Student: The target is carbon monoxide dehydrogenase from the Terrabacteria group, possibly a single domain of it: MKIEGQYLLPAAREQVWAALNDPDVLTKATPGLKALKPAGQDAYDATIELAVGPVKGAYQGTARIIDKTPPEKMTIIVEGGGRPGTIKATGALALEAQGEQTLVRYVADAQVTGVLMSVGHRLFGGVAKQLAGEFFKALEREVTSRARSARA

The starting minibinder is: IGVLLSLLSIFAILALAAENGLFSRKDIVRVFSEFLREVKKDNGDDDDDDEEFEALLREYADDQ

Co-folded model of the target and the binder:
């Protein structure tokens, strides 16, 4: 299952890169993410916490960043597993400087196993695309806030 | 990074829904819709629903 898109951020590429490598920023910007705990170099244990109607609980996963080419690109591997199945996603992220702005391009491929395969790729992809948009909106707020503070 | 971690959130929603016995397509659509609404609210986003996405949700809920 493939998800791809792009987002233009009003910040320099180096600022966007720093934010994407800051676990506090990622925790604040990622929907559902409660905590990122360092688990080695460029690796994290991720905790997802949800309380949405009748659905409540916590879920654990891992994230690893590989093939980093600062401040331009990185490849990320995310894994989660549990009773109903597993997910493994591999994605690539590329930053292109456009003056004082940065164009972020991404592509991700997700493999889901178990009972969760019955959801279907269209719905999963549609929700993922919505959440990616929300991530970048929150990232923009964090990056813009940090840039303003740095000038002050 | 955040996009892939968002996939974990989607997976977590589905896993927890399954634990609560929420297997119908309508139940899945309801849970995802509520989650997205909460996320957009937290971001201070306008409640500007994507018509294509809304149509996808209706189509999925009706497909047996």
């Amino acid at each position: 299952m493939k998800i791809e898109g792009q987002y233009l951020l009003p910040a320099a590429r180096e600022q966007v890169w720093a934010a994407l490598n800051d676990p506090d920023v990622l925790t604040k910007a990622t929907p559902g993410l409660k905590a990122l705990k360092p688990a080695g170099q460029d690796a994290y244990d991720a905790t997802i916490e949800l309380a949405v109607g009748p659905v409540k609980g916590a879920y654990q996963g891992t994230a690893r960043i590989i093939d980093k080419t600062p401040p331009e690109k990185m490849t990320i591997i995310v894994e989660g597993g549990g009773r109903p199945g597993t997910i493994k996603a591999t994605g690539a992220l590329a930053l292109e400087a456009q003056g004082e702005q940065t164009l972020v391009r991404y592509v991700a491929d997700a493999q889901v196993t178990g009972v969760l395969m019955s959801v279907g790729h269209r719905l999963f992809g549609g929700v993922a695309k919505q959440l990616a948009g929300e991530f970048f909106k929150a990232l923009e707020r964090e990056v813009t806030s940090r840039a303003r503070s740095a000038r002050a | 990074i955040g996009v892939l971690l968002s996939l974990l959130s989607i997976f977590a929603i589905l896993a927890l829904a399954a634990e609560n016995g929420l297997f119908s397509r309508k139940d899945i659509v309801r849970v995802f819709s509520e989650f997205l609404r909460e996320v957009k609210k937290d971001n201070g986003d306008d409640d500007d629903d994507d018509e294509e996405f809304e149509a996808l949700l209706r189509e999925y809920a009706d497909d047996q």

What is the site like?

Tutor: The binder's first helix lies in a largely hydrophobic groove between the target's strands and helices. Its second and third helices cover the target's helical stretch from Arg122 to Arg141. All structures and outcomes here are computed predictions, with no assay behind them.

Student: Trial 1 makes L4F, F11H and L16K. Quick check on predicted binding: gain, loss, or wash?

Tutor: Gain, and this becomes the current lead. All three sit in the first helix. Phe4 keeps leucine's contacts with target Ile76 and Val78, and trades Ala89 and Thr90 for Ala92 and Val107. His11 adds a hydrogen bond to target Tyr59 that phenylalanine cannot make, and Lys16 bonds to the backbone of target Ala58. Polar partners along the groove may help, but no substitution is isolated.

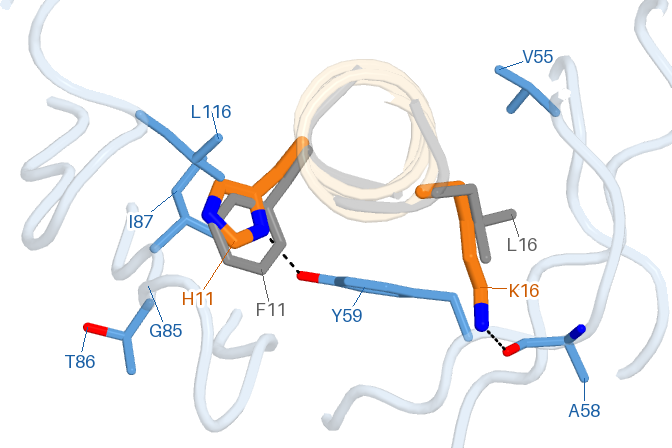
F11H and L16K, with old side chains gray, new ones orange, and target residues including Ala58, Tyr59 and Ile87 blue. Dashes in these pictures mark polar contacts in a single prediction; the description keeps to bonds found in a majority of the models.

Student: After V3P, I10V and K40R in trial 2, does predicted binding go down?

Tutor: No, it stays about level, so the current lead remains. Pro3 exchanges target Ala132 for Leu93 while staying against Phe135 and Phe136. Val10 keeps isoleucine's hydrophobic neighbours, and Arg40 repeats lysine's bonds to target Gln130 and Glu134. The replacements seem to do much the same jobs.

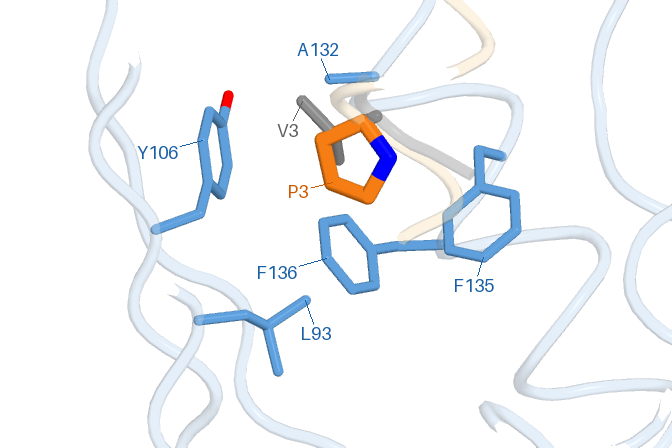
V3P beside target Leu93, Tyr106, Phe135 and Phe136.

Student: Identify the impact of trial 3, F35I, D45E and L57N, on binding strength.

Tutor: Predicted strength decreases sharply. In the current lead, Phe35 rests among target Pro31, Leu50, Val52 and Leu131, Asp45 pairs with target Lys137, and Leu57 grazes target Leu123. The variant cannot be placed reliably, so there are no new contacts to explain the drop.

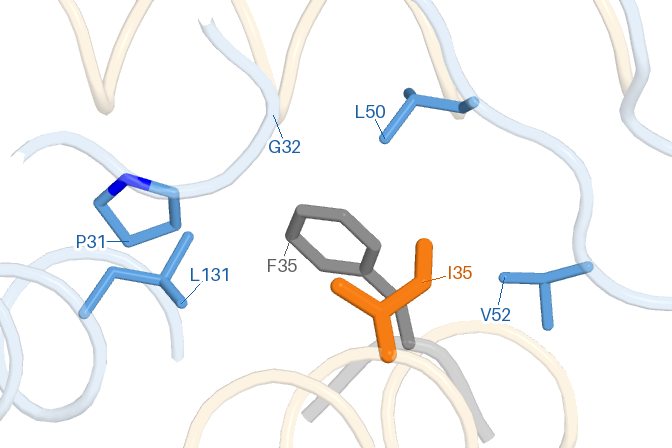
F35I with target Pro31, Leu50, Val52 and Leu131.

Student: Trial 4 has H11F, I13R and F32M. Gain, loss, or wash?

Tutor: A predicted loss. Restoring Phe11 removes the hydrogen bond to target Tyr59. Arg13 brings a charge beside hydrophobic target Leu50 and Val55, while Met32 keeps the ring's partners, target Leu123 and Val127. The missing bond and the awkward charge are both plausible costs.

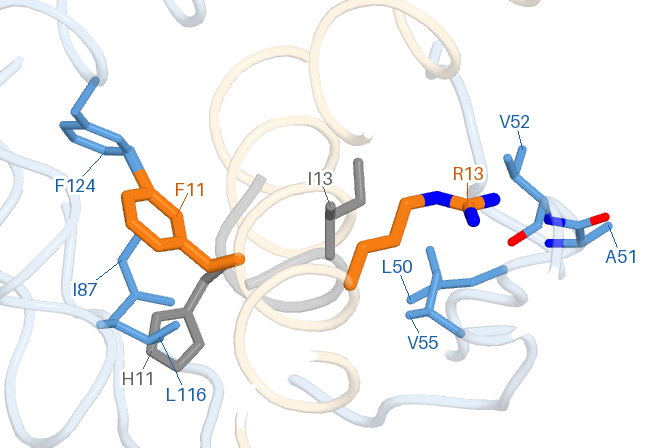
H11F and I13R near target Leu50, Val55, Ile87 and Phe124.

Student: Do A15V, K16I and F53I, in trial 5, lower predicted binding?

Tutor: No, it holds roughly steady, and they are not kept. Val15 meets target Tyr59 and Pro84 more fully than alanine does. Ile16 gives up the bond to target Ala58 but touches Leu50 and Lys56. In the third helix, Ile53 covers the same patch as phenylalanine. Small gains and losses may cancel.

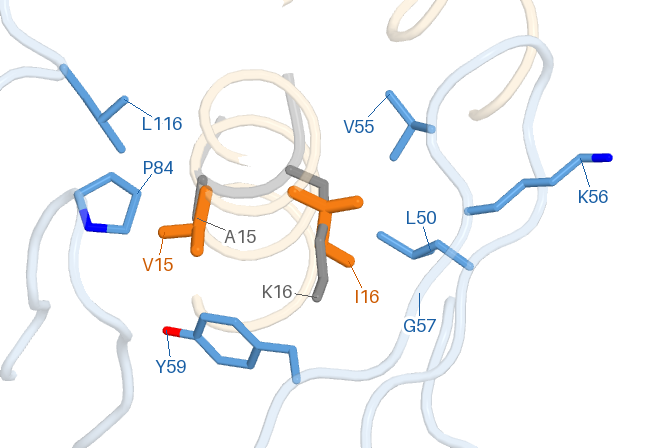
K16I and A15V with target Leu50, Val55, Tyr59 and Pro84.

Student: What is the impact of A12R, F32I and L56M in trial 6?

Tutor: Modelled binding strength decreases. Ala12 fits against target Ile48 and Tyr59, whereas Arg12 loses Ile48, suggesting a space ill suited to a long, charged chain. Ile32 retains its neighbours and Met56 adds target Leu123, though either could still contribute.

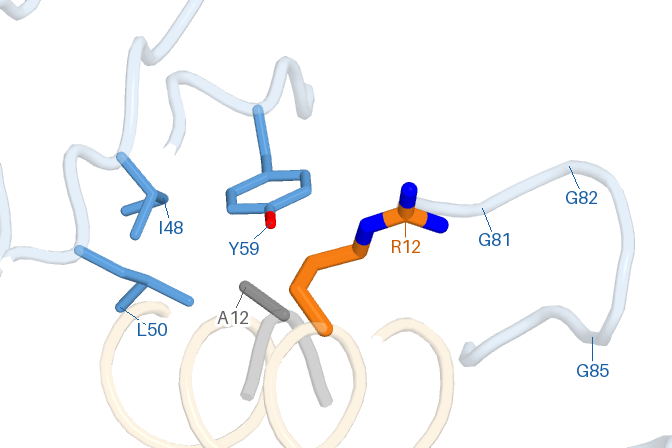
A12R beside target Ile48, Leu50 and Tyr59.

Student: Trial 7 brings I1Q, A15V and F35Y. Gain, loss, or wash?

Tutor: A predicted gain, and all three enter the current lead. At the binder's tip, Gln1 stays against target Leu26 and Ile76 and adds a hydrogen bond to the Leu20 backbone. In the second helix, Tyr35 keeps a ring against target Leu50, Val52 and Leu131 while bonding to the Gly32 backbone. Val15 makes only light contact. Adding backbone bonds while preserving most of the packing may be what helps.

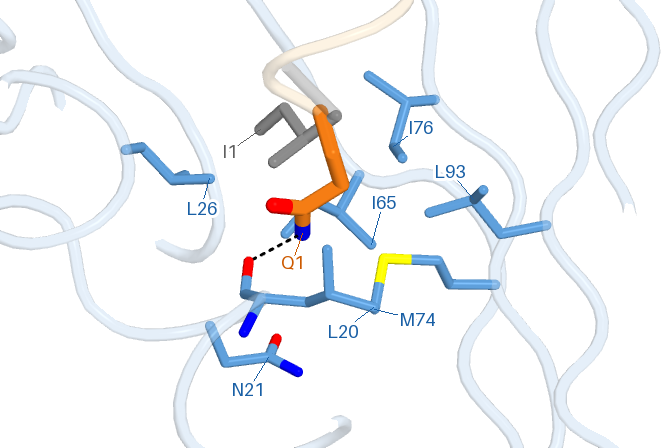
I1Q among target Leu20, Leu26, Met74 and Ile76.

Student: After Q1W, G2Y, F32V and D45R in trial 8, does predicted binding fall?

Tutor: Yes, steeply. Trp1 and Tyr2 find more hydrophobic surface, but the bond to target Leu20 goes, and binder Phe4 loses target Leu93 and Tyr106. The bulky tip may shift the helix. Val32 also loses target Leu123, and Arg45 forfeits aspartate's salt bridge to target Lys137.

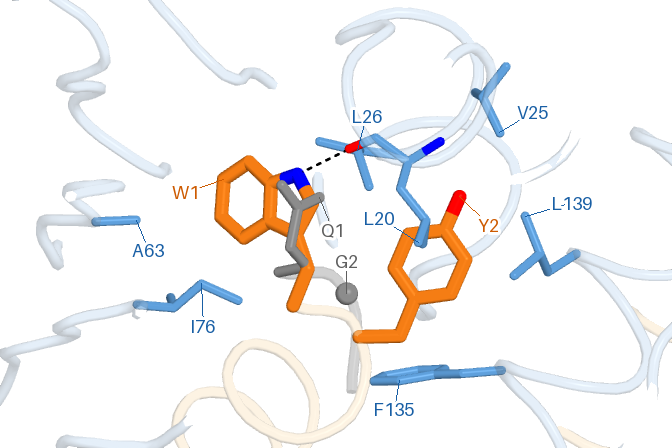
Q1W and G2Y near target Leu20, Leu26, Ile76 and Phe135.

Student: Identify the impact of trial 9: L8E, H11I and F32L.

Tutor: Computed binding strength decreases. Leu8 lies across target Ile48, Tyr59 and Val78. Glu8 bonds to the backbone of target Thr62 and Glu79, but that may not repay burying a charge. Ile11 also lacks histidine's bonds to target Tyr59 and Thr86, while Leu32 keeps the same partners.

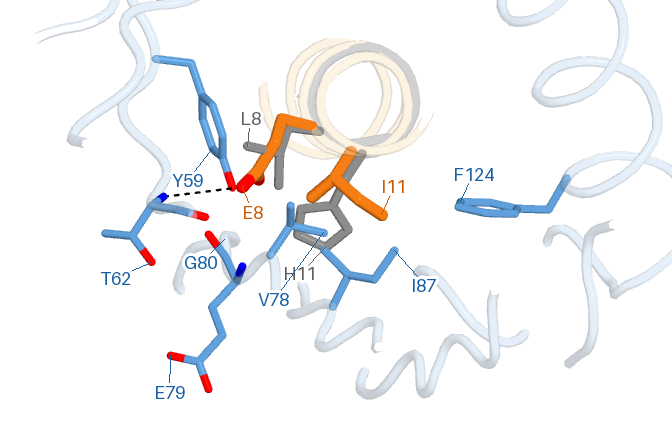
L8E and H11I with target Tyr59, Thr62, Glu79 and Ile87.

Student: Trial 10 combines L8Y, L14S, R25N and F53N. Gain, loss, or wash?

Tutor: A large predicted loss. Tyr8 gains backbone bonds to target Gln60 and Gly81, but Ser14 loses target Val119, Asn53 loses target Gly126 and Val127, and Asn25 gives up a faint contact. Stripping hydrophobic cover from that side of the site probably matters, though the larger Tyr8 may also fit poorly.

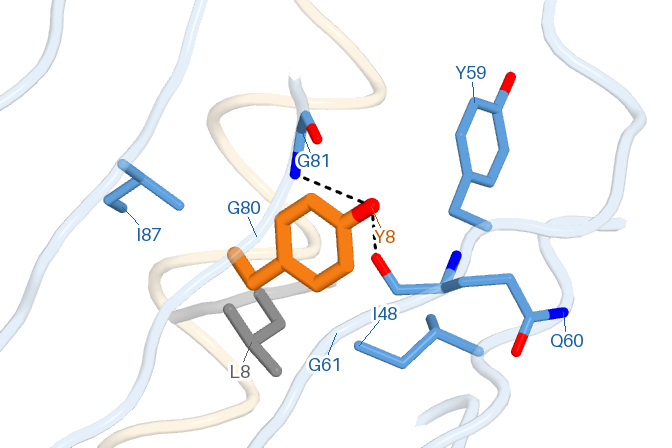
L8Y among target Ile48, Tyr59, Gln60 and Gly81.

Student: With G2V, L8E, S9I and F53Q in trial 11, is binding expected to go down?

Tutor: Yes, a long way. Glu8 again puts a charge in the groove, Ile9 cannot make serine's bond to the target Pro31 backbone, and Gln53 has no lasting contact where phenylalanine covers target Val127. Val2 sits closer to target Leu26 and Phe135. The blame cannot be divided among them.

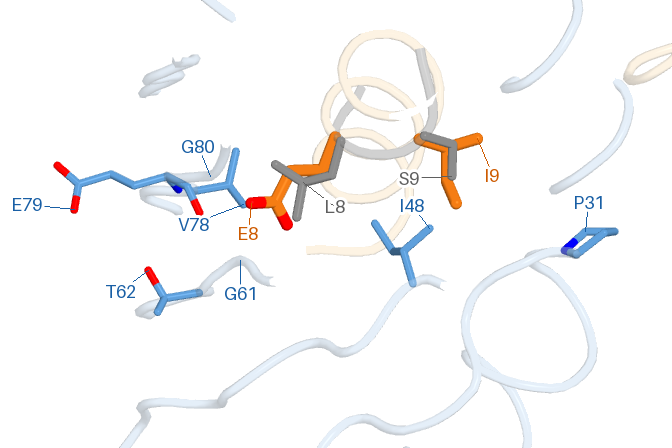
L8E and S9I near target Pro31, Ile48, Gly61 and Val78.

Student: How do Q1Y, S6L and V39K affect binding strength in trial 12?

Tutor: It is predicted to decrease greatly. Tyr1 adds backbone bonds to target Asp42 and Ala43, and Leu6 adds target Ala128 and Ala132. Lys39, in the second helix, keeps target Pro31 but loses valine's contacts with Leu131 and Glu134. That loss, or crowding from the larger side chains, could outweigh the additions.

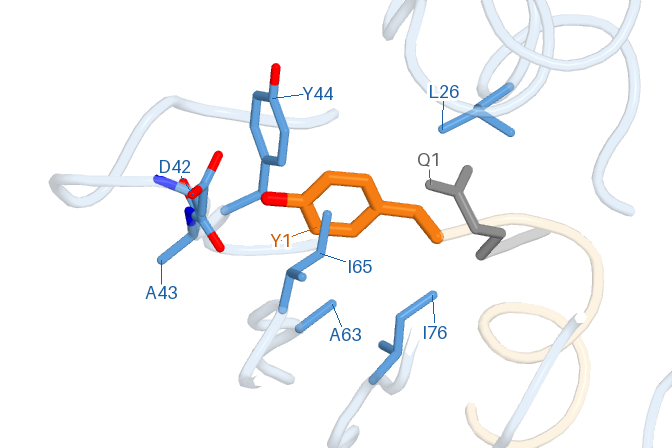
Q1Y beside target Leu26, Asp42, Ala43 and Tyr44.

Student: Trial 13 makes Q1H, H11N and D50Y. Gain, loss, or wash?

Tutor: Loss, by prediction. His1 lacks glutamine's bond to target Leu20. Asn11 still bonds to target Tyr59 but no longer to Thr86, and Tyr50, in a loop, drops aspartate's bond to target Gln130. Each gives up a polar interaction, so any could contribute.

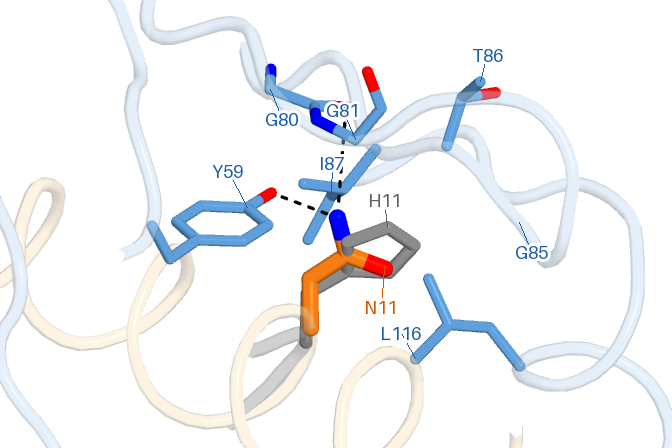
H11N with target Tyr59, Thr86, Ile87 and Leu116.

Student: Does predicted binding drop after A18S, E34I and F53R in trial 14?

Tutor: Yes, it drops. Ser18 remains marginal and Ile34 settles against target Val52. Arg53 leaves the target patch of Gly126, Val127 and Gln130, and nearby binder Leu56 loses target Arg122. A loosened third helix is a reasonable reading.

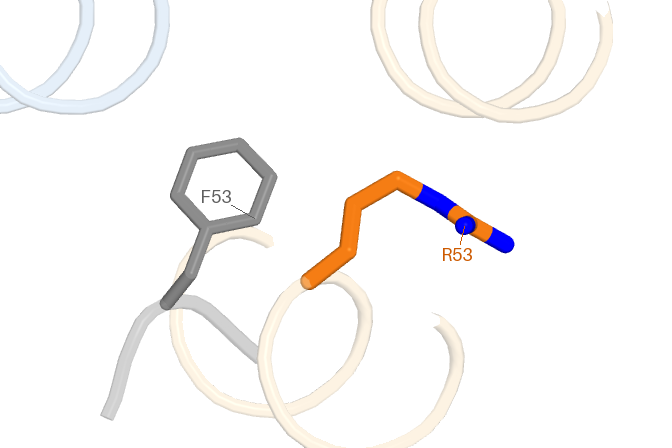
F53R, with the old binder overlaid on the new pose and no target residue near enough to draw.

Student: Identify the impact of Q1I, H11Y and F53I in trial 15.

Tutor: Modelled binding strength decreases sharply. Ile1 loses the bond to target Leu20. Tyr11 bonds to the backbone of target Gly85 and Thr86, but lacks histidine's bond to Tyr59. Ile53 keeps its contacts and also appears in the level trial 5, so suspicion leans toward the other two.

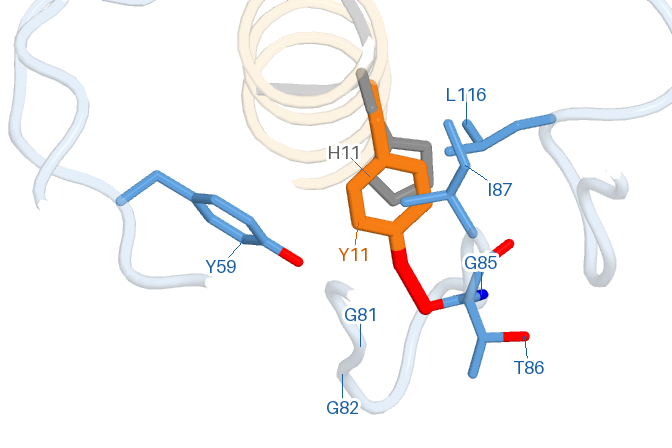
H11Y among target Tyr59, Gly85, Thr86 and Ile87.

Student: Trial 16 has L22F, R25T and V39L. Gain, loss, or wash?

Tutor: A heavy predicted loss. Phe22, in a loop, adds target Val55, and Thr25 loses a glancing touch on target Ser118. Leu39 loses target Leu131, while binder Tyr35 leaves target Leu50 and binder Asn43 loses its bond to the target Glu134 backbone. Leucine may nudge the second helix, though these modest changes hardly explain so large a fall.

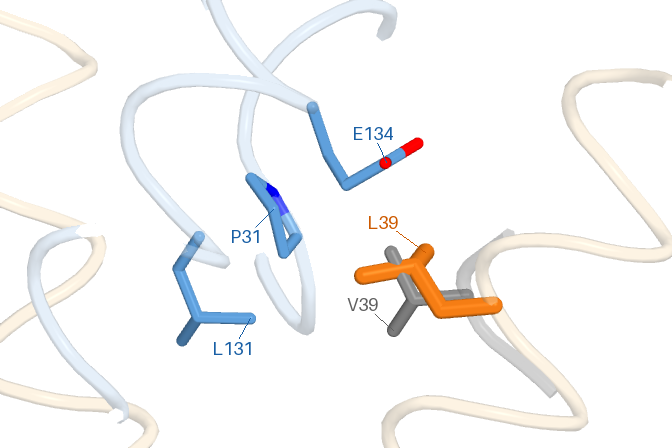
V39L beside target Pro31, Leu131 and Glu134.

Student: After V3P, S9Q, I10V and L22F in trial 17, does predicted binding go down?

Tutor: No, it goes up instead, and all four join the current lead. Gln9 keeps serine's bond to the target Pro31 backbone and also reaches Leu33, Ile48 and Leu131. Binder Ser6 gains a bond to the target Ala128 backbone. Pro3 and Val10 shed some contacts, and Phe22 no longer rests on target Pro54. Since V3P and I10V also appear in the level trial 2, Gln9 is the likeliest contributor, though it is not isolated.

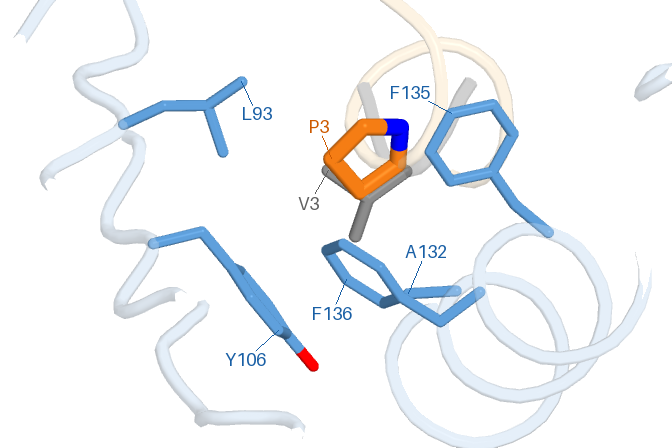
V3P with target Tyr106, Ala132, Phe135 and Phe136.

Student: What do A12L, K16I and E59N do to binding strength in trial 18?

Tutor: Predicted strength decreases. Leu12 touches more of the target strands than alanine, but binder Leu8 loses target Val78 and binder Gln9 loses target Ile48, which suggests crowding. Ile16 also gives up the bond to target Ala58, and Asn59 the salt bridge to target Arg122.

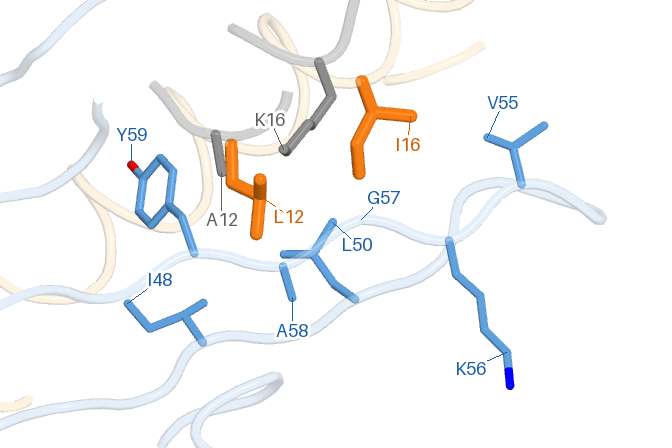
K16I and A12L near target Ile48, Leu50, Ala58 and Tyr59.

Student: Trial 19 combines Q1F, V15L, G44A and Y60F. Gain, loss, or wash?

Tutor: A large predicted loss. Phe1 adds target Ala63 and Ile65, but binder Phe4 loses target Tyr106, and the Ser6 bond moves from target Ala128 to Ala132. Leu15 and Phe60 keep their predecessors' partners, and Ala44 stays out of contact. A ring at the tip may displace the helix, but the contacts do not settle it.

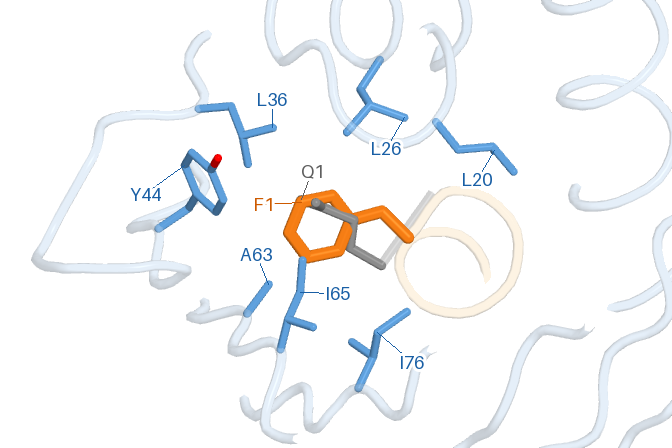
Q1F among target Leu26, Tyr44, Ala63 and Ile65.

Student: Which design comes out best overall?

Tutor: The one from trial 17, predicted to bind far better than the start. It carries I1Q, V3P, L4F, S9Q, I10V, F11H, A15V, L16K, L22F and F35Y: QGPFLSLLQVHAILVKAAENGFFSRKDIVRVFSEYLREVKKDNGDDDDDDEEFEALLREYADDQ

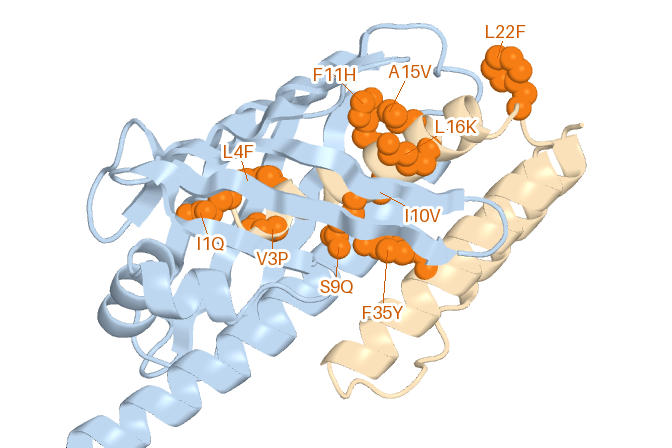
The whole final complex, with the target pale blue, the binder pale orange, and side chains that differ from the start as orange spheres.

Student: So what does this target want from a binder?

Tutor: Substitutions always come in groups here, so each preference is an inference. The predictions favor a first helix that fills the groove with hydrophobic Phe4, Leu8 and Leu14, plus a small Ala12. Among these they favor polar side chains that both pack and hydrogen bond: Gln9 to the target Pro31 backbone, His11 to target Tyr59 and, less decisively, Lys16 to the target Ala58 backbone. Glutamine is favored at binder position 1, although its bond to target Leu20 is absent from the final structure.

Along the rest of the binder, they favor aromatic Phe32 and Tyr35, a compact Val39, a hydrophobic residue at 53, and acidic residues at 45 and 59 facing target Lys137 and Arg122. They disfavor designs with rings at binder position 1, charge or extra bulk at 8 and 12, longer chains at 39, or polar residues at 53, even when those designs gain contacts elsewhere.